The target is the hydrogenase 2 maturation endopeptidase from Candidatus Methanofastidiosa.

Target sequence: MKKIIVLGIGNPYLKDDRIGPKVVEDLEMLFKGRENIIFEIFYSSGIELLDSILDYDCAIFVDSIISNEVGKINYLTLEEILNLPETSSPHSTNFSTMIKLGMKISPNRMPSKILFCAIGIKDPFTFSDEFSSDLEESYIKILEEIKDKINDSST

Starting minibinder: MNRLYDVSFEEMYNGLKEDRDFYQRILDDPDTPAAKLVNPEQREKVKALVASLKAILAIMDAIRAAQ

All structures and binding outcomes here are computed predictions, not experimental measurements.

## Design 1

Phe22→Gln/Gln42→Leu comes out far behind the starting binder in the prediction, so the parent stays. Phe22, in the binder's first helix, lies against target Ile66, Ser88, Ser89 and Pro90, whereas glutamine only grazes the target. Leu42, in the third helix, gains packing but gives up a hydrogen bond to the backbone of target Lys122. Losing the ring is a plausible cause, though the two mutations cannot be separated.

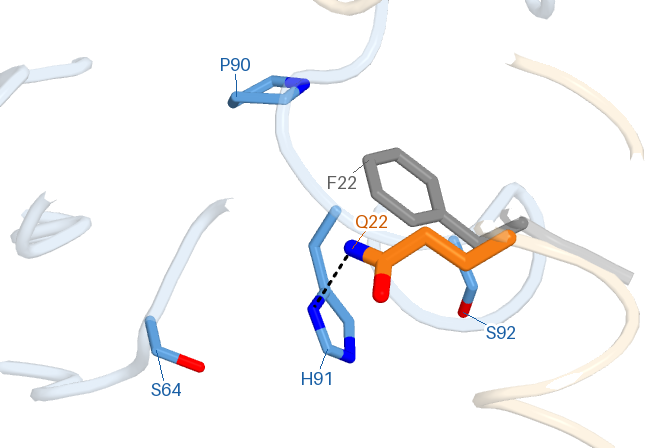
Phe22→Gln near target Pro90, His91 and Ser92, with the old binder overlaid on the new pose, the old side chain gray, the new one orange and target residues blue. Throughout, dashed lines are the polar contacts of just the one model drawn; a bond that most other predictions lack is treated as absent in the text.

## Design 2

Arg25→Glu leaves predicted binding about the same and is not kept. The first-helix arginine forms a salt bridge with target Glu86, while glutamate finds no stable partner. Since even a charge reversal is tolerated, the bridge probably contributes little.

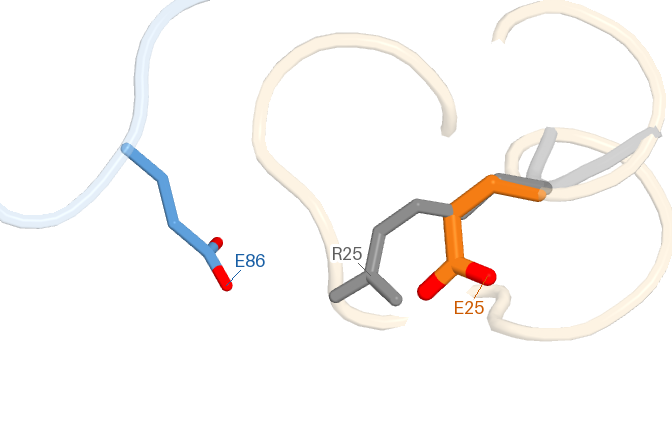
Arg25→Glu beside target Glu86.

## Design 3

Leu4→Met/Asp19→Phe is predicted to diminish binding, and both mutations are dropped. In the binder's N-terminal loop, methionine retains leucine's contacts with target Pro12 and Pro21 but loses its backbone hydrogen bonds. In the first helix, Phe19 packs against target Asn11, Leu14, Asp17 and Pro90 but cannot make aspartate's hydrogen bond to Asn11. Either change could be responsible.

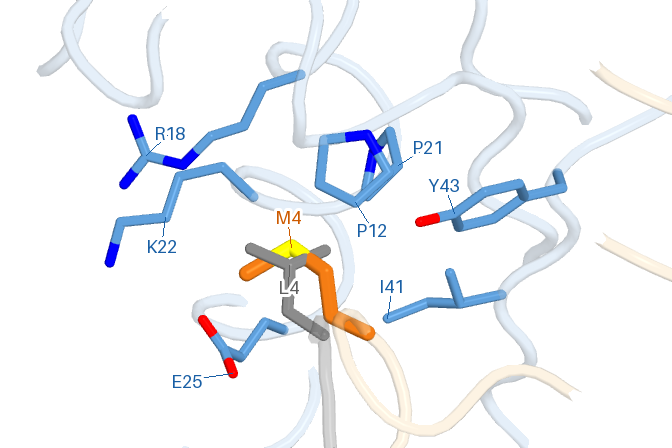
Leu4→Met among target Pro12, Arg18, Pro21, Lys22 and Tyr43.

## Design 4

With Tyr23→Val, the prediction hardly moves, and the parent stands. Valine at this first-helix position still touches target Phe125 but loses tyrosine's hydrogen bond to the backbone of target Pro124. Binder Ile26 and Val38 now also meet Phe125, which may compensate as Gln42 and Lys45 let go of it.

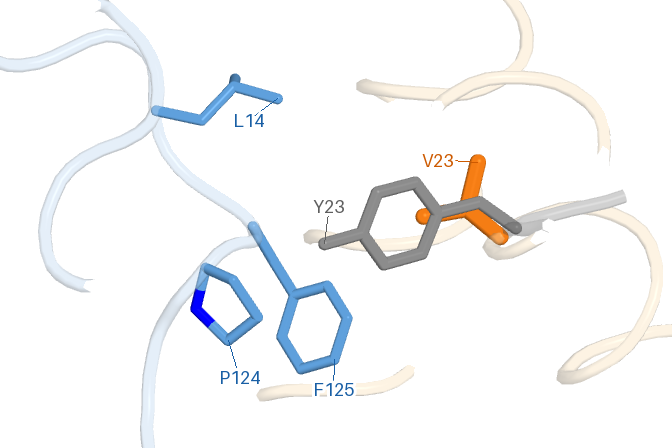
Tyr23→Val near target Leu14, Pro124 and Phe125.

## Design 5

Leu49→Gln/Ile56→Val falls far behind in the prediction, with no reliable bound arrangement, and is discarded. Both positions are in the third helix. Leu49 sits against a hydrophobic patch of target Leu14, Phe125 and Phe127, while Ile56 only brushes Phe127. A polar amide in that patch is the likelier culprit, although it is not tested alone.

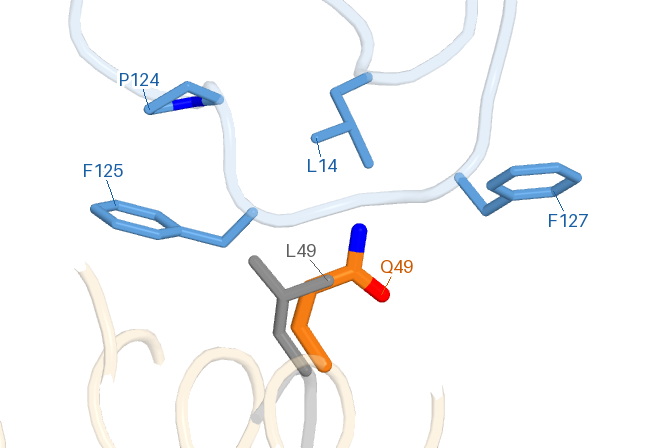
Leu49→Gln by target Leu14, Phe125 and Phe127.

## Design 6

Asp19→Trp is predicted to diminish binding sharply, so aspartate stays. Tryptophan removes a close approach of like charges with target Asp17, hydrogen-bonds to that residue and spreads across target Gly10, Asn11, Leu14, Tyr43 and His91. However, the hydrogen bond to Asn11 goes, as does binder Arg25's salt bridge. The indole may simply be too bulky for this partly polar site.

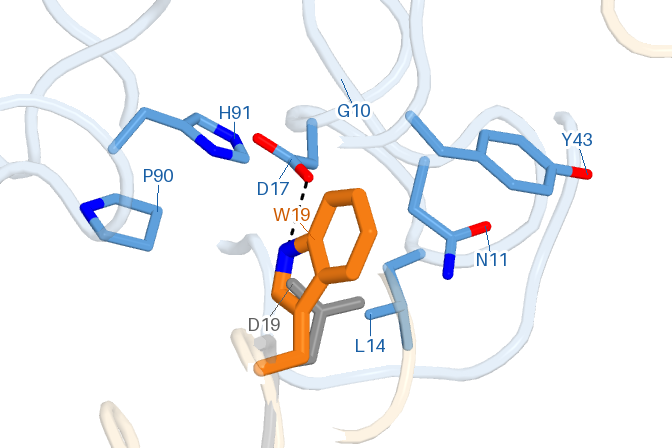
Asp19→Trp among target Asn11, Leu14, Asp17, Tyr43 and His91.

## Design 7

Arg3→Lys comes out level with the parent in the prediction and is not adopted. The arginine, in the N-terminal loop, scarcely reaches target Glu25 and Ile41. Lysine keeps the charge and hydrogen-bonds to target Tyr43 through its backbone, a contact that needs no particular side chain.

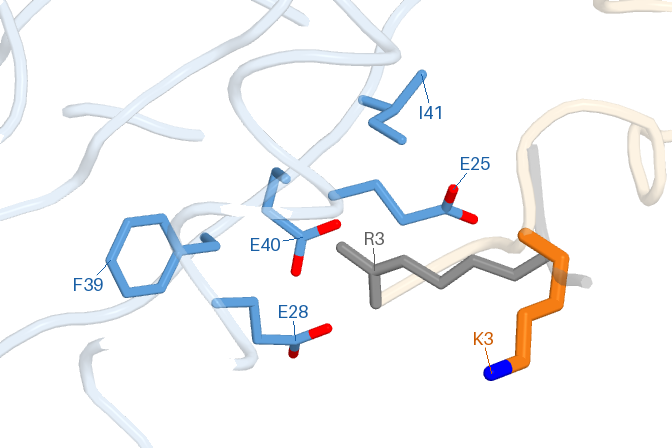
Arg3→Lys near target Glu25, Glu40 and Ile41.

## Design 8

Arg25→Leu makes no real difference to predicted binding, and the parent is retained. Leucine trades the salt bridge to target Glu86 for packing against target Thr87. With positive, negative and nonpolar side chains all faring alike, this position looks permissive.

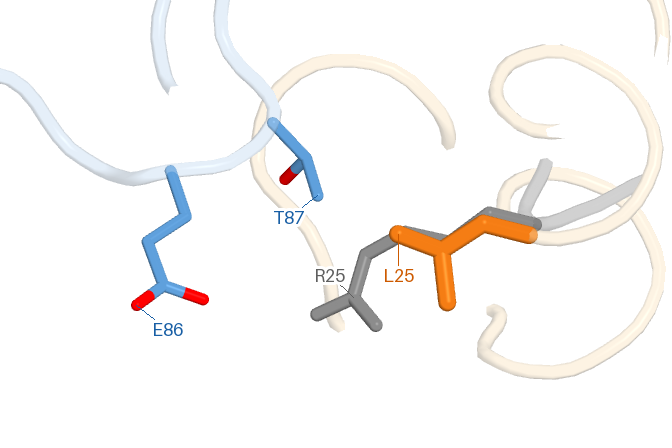
Arg25→Leu beside target Glu86 and Thr87.

## Design 9

The prediction puts Leu37→His/Gln42→Met behind the parent, and the pair is set aside. Histidine, in the second helix, keeps leucine's contact with target Ile66 and adds Ser67, but is a more polar partner for an aliphatic side chain. Met42 still meets target Phe125 without the hydrogen bond to the Lys122 backbone. Both designs that replace Gln42 lose ground, but each carries another mutation.

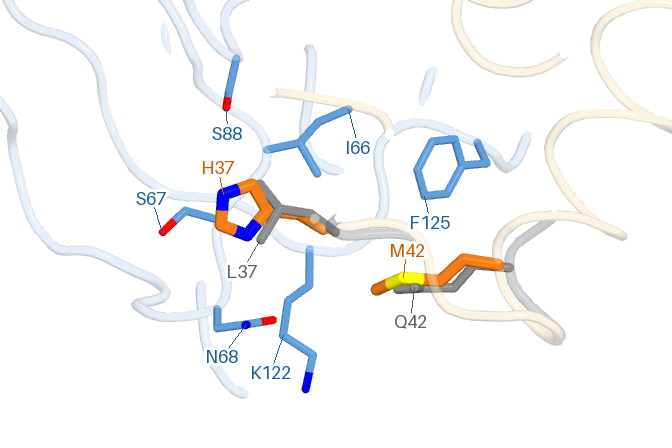
Leu37→His/Gln42→Met near target Ile66, Ser67, Lys122 and Phe125.

## Design 10

Tyr5→His is predicted to diminish binding and is not carried forward. From the N-terminal loop, tyrosine rests on target Pro12 and Tyr13 and hydrogen-bonds to Arg18. Histidine holds none of these contacts, and neighbouring binder Leu4 slips off Pro12. The larger, less polar ring probably helps anchor the loop.

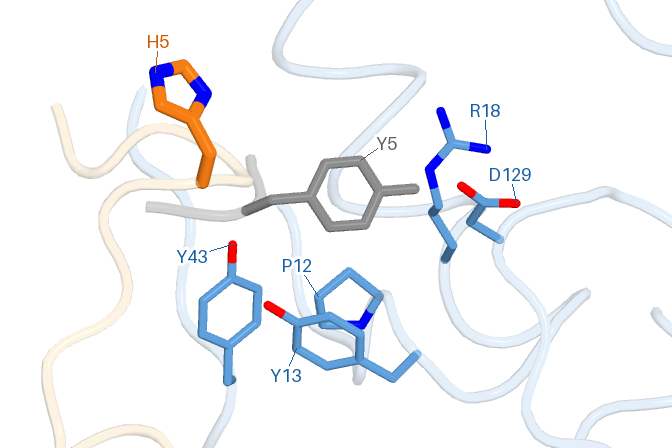
Tyr5→His by target Pro12, Tyr13 and Arg18.

## Design 11

Asp19→Tyr comes out behind in the prediction, leaving the parent unchanged. In place of aspartate's bond to target Asn11, tyrosine hydrogen-bonds to that residue's backbone and to target Asp17 and His91, and it packs widely. These contacts do not explain the loss. Every design with an aromatic residue here has trailed, which suggests that the site prefers something small.

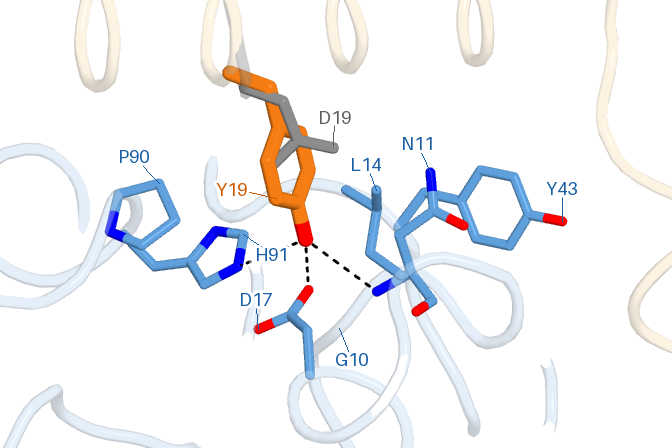
Asp19→Tyr among target Asn11, Asp17, Pro90 and His91.

## Design 12

Met12→Phe is predicted to boost binding, and this design becomes the parent. Methionine, in the first helix, touches only target Tyr13, whereas phenylalanine reaches both Tyr13 and Tyr43. A rigid ring plausibly suits these aromatic partners better than a flexible chain does. Binder Tyr5 also gains a hydrogen bond to the target Pro12 backbone, though that appears in neutral designs too.

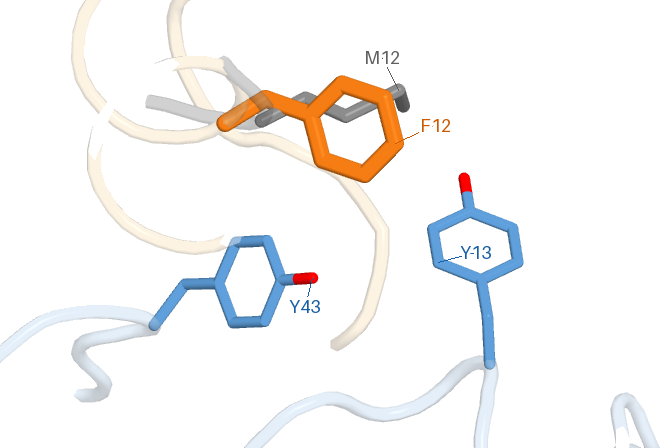
Met12→Phe with target Tyr13 and Tyr43.

## Design 13

Leu4→Met comes out ahead of the Phe12 parent in the prediction and is kept. In that parent, leucine touches target Pro21, Lys22 and Glu25. The longer, more flexible methionine adds Pro12, Arg18 and Ile41, plus a backbone hydrogen bond to Tyr43, and so seems to fill the site better. This points to Phe19 as the liability in design 3, although the parent differed there.

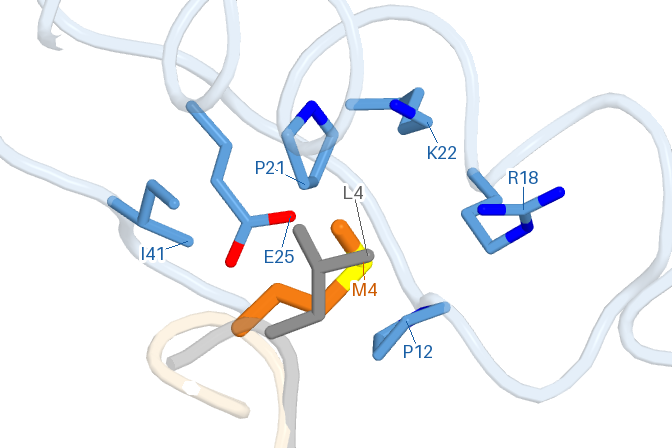
Leu4→Met among target Pro12, Arg18, Pro21, Lys22, Glu25 and Ile41.

## Design 14

For Asn2→Gln/Val38→Ala, the prediction is diminished binding, so neither is retained. Both loop residues barely reach the target in the parent. Gln2 gains a hydrogen bond to the backbone of target Ile41, while Ala38 loses valine's light touch on target Phe125. Elsewhere, binder Glu11 loses its hydrogen bonds to target Ser44, which may matter, but neither mutation can be singled out.

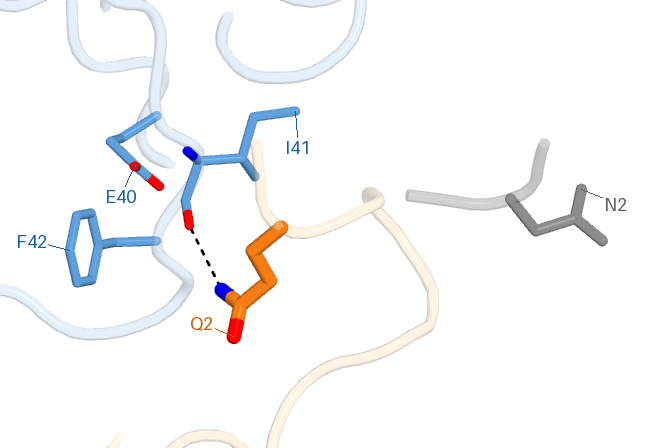
Asn2→Gln near target Glu40, Ile41 and Phe42, with the old binder overlaid on the new pose.

## Design 15

Val46→Ala/Ser52→Ile is predicted to boost binding and gives the next parent. Both third-helix positions keep their partners, target Phe125 for residue 46 and target Phe127 for residue 52. Isoleucine offers more nonpolar surface than serine, and alanine favors a helix and may let it settle closer. Binder Tyr23 gains contact with target Leu14, while binder Lys45 loses its salt bridge to target Asp123. How the credit divides is unknown.

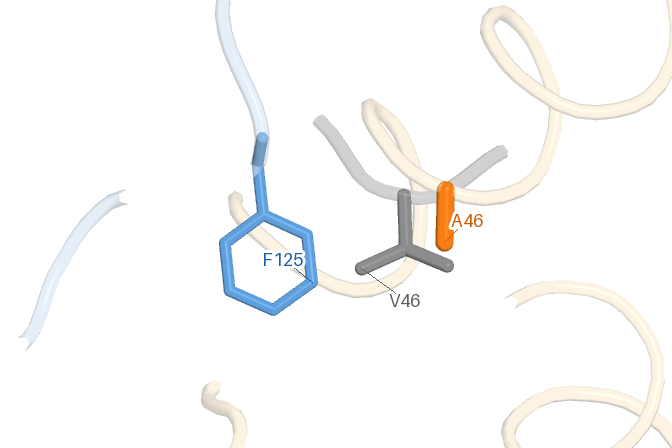
Val46→Ala against target Phe125.

## Design 16

Tyr23→Arg lands far behind in the prediction, yielding no dependable complex, and the parent stays. Tyrosine lies against target Leu14 and Phe125 and hydrogen-bonds to the Pro124 backbone. Valine was tolerated in an earlier parent without that bond, so the trouble is more likely a long, charged side chain on a hydrophobic surface.

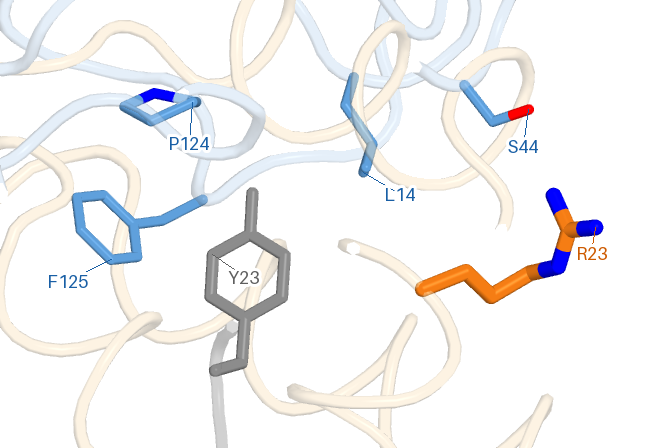
Tyr23→Arg overlaid on the parent's pose, near target Leu14, Pro124 and Phe125.

## What the predictions favor

The best design is design 15, which carries Leu4→Met/Met12→Phe/Val46→Ala/Ser52→Ile. It comes out far ahead of the start in the prediction, with a confidently modelled interface.

Final sequence: MNRMYDVSFEEFYNGLKEDRDFYQRILDDPDTPAAKLVNPEQREKAKALVAILKAILAIMDAIRAAQ

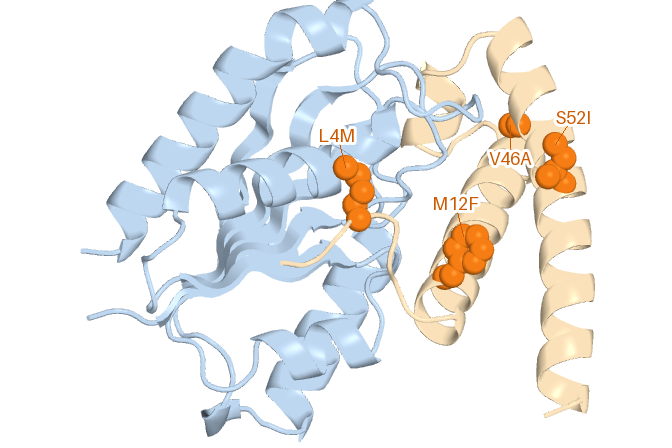
The final complex, with the target pale blue, the binder pale orange and side chains that differ from the start as orange spheres.

The predictions favor nonpolar cover for target Leu14, Phe125 and Phe127, supplied by tyrosine or valine at binder position 23, Leu49, and the Ala46 and Ile52 pair. Around target Pro12, Tyr13, Pro21 and Tyr43, they favor a flexible methionine at binder position 4 and large rings at 5 and 12. Binder Phe22 and Leu37, by target Ile66, and Gln42, bonded to the target Lys122 backbone, seem worth keeping, though they were changed only in paired mutations.

Among the binder's polar contacts, small Asp19 is preferred beside target Asn11 despite the nearby Asp17. Binder Glu18 hydrogen-bonds to target Ser45, His91 and Asn94 but remains untested, while position 25 accepts varied chemistry and position 3 takes either arginine or lysine. Avoid aromatic bulk at 19, histidine at 5, positive charge at 23 and probably a polar residue at 49. Extra contacts alone do not ensure better predicted binding, and the gains come with better-matched nonpolar side chains on surfaces the binder already touches.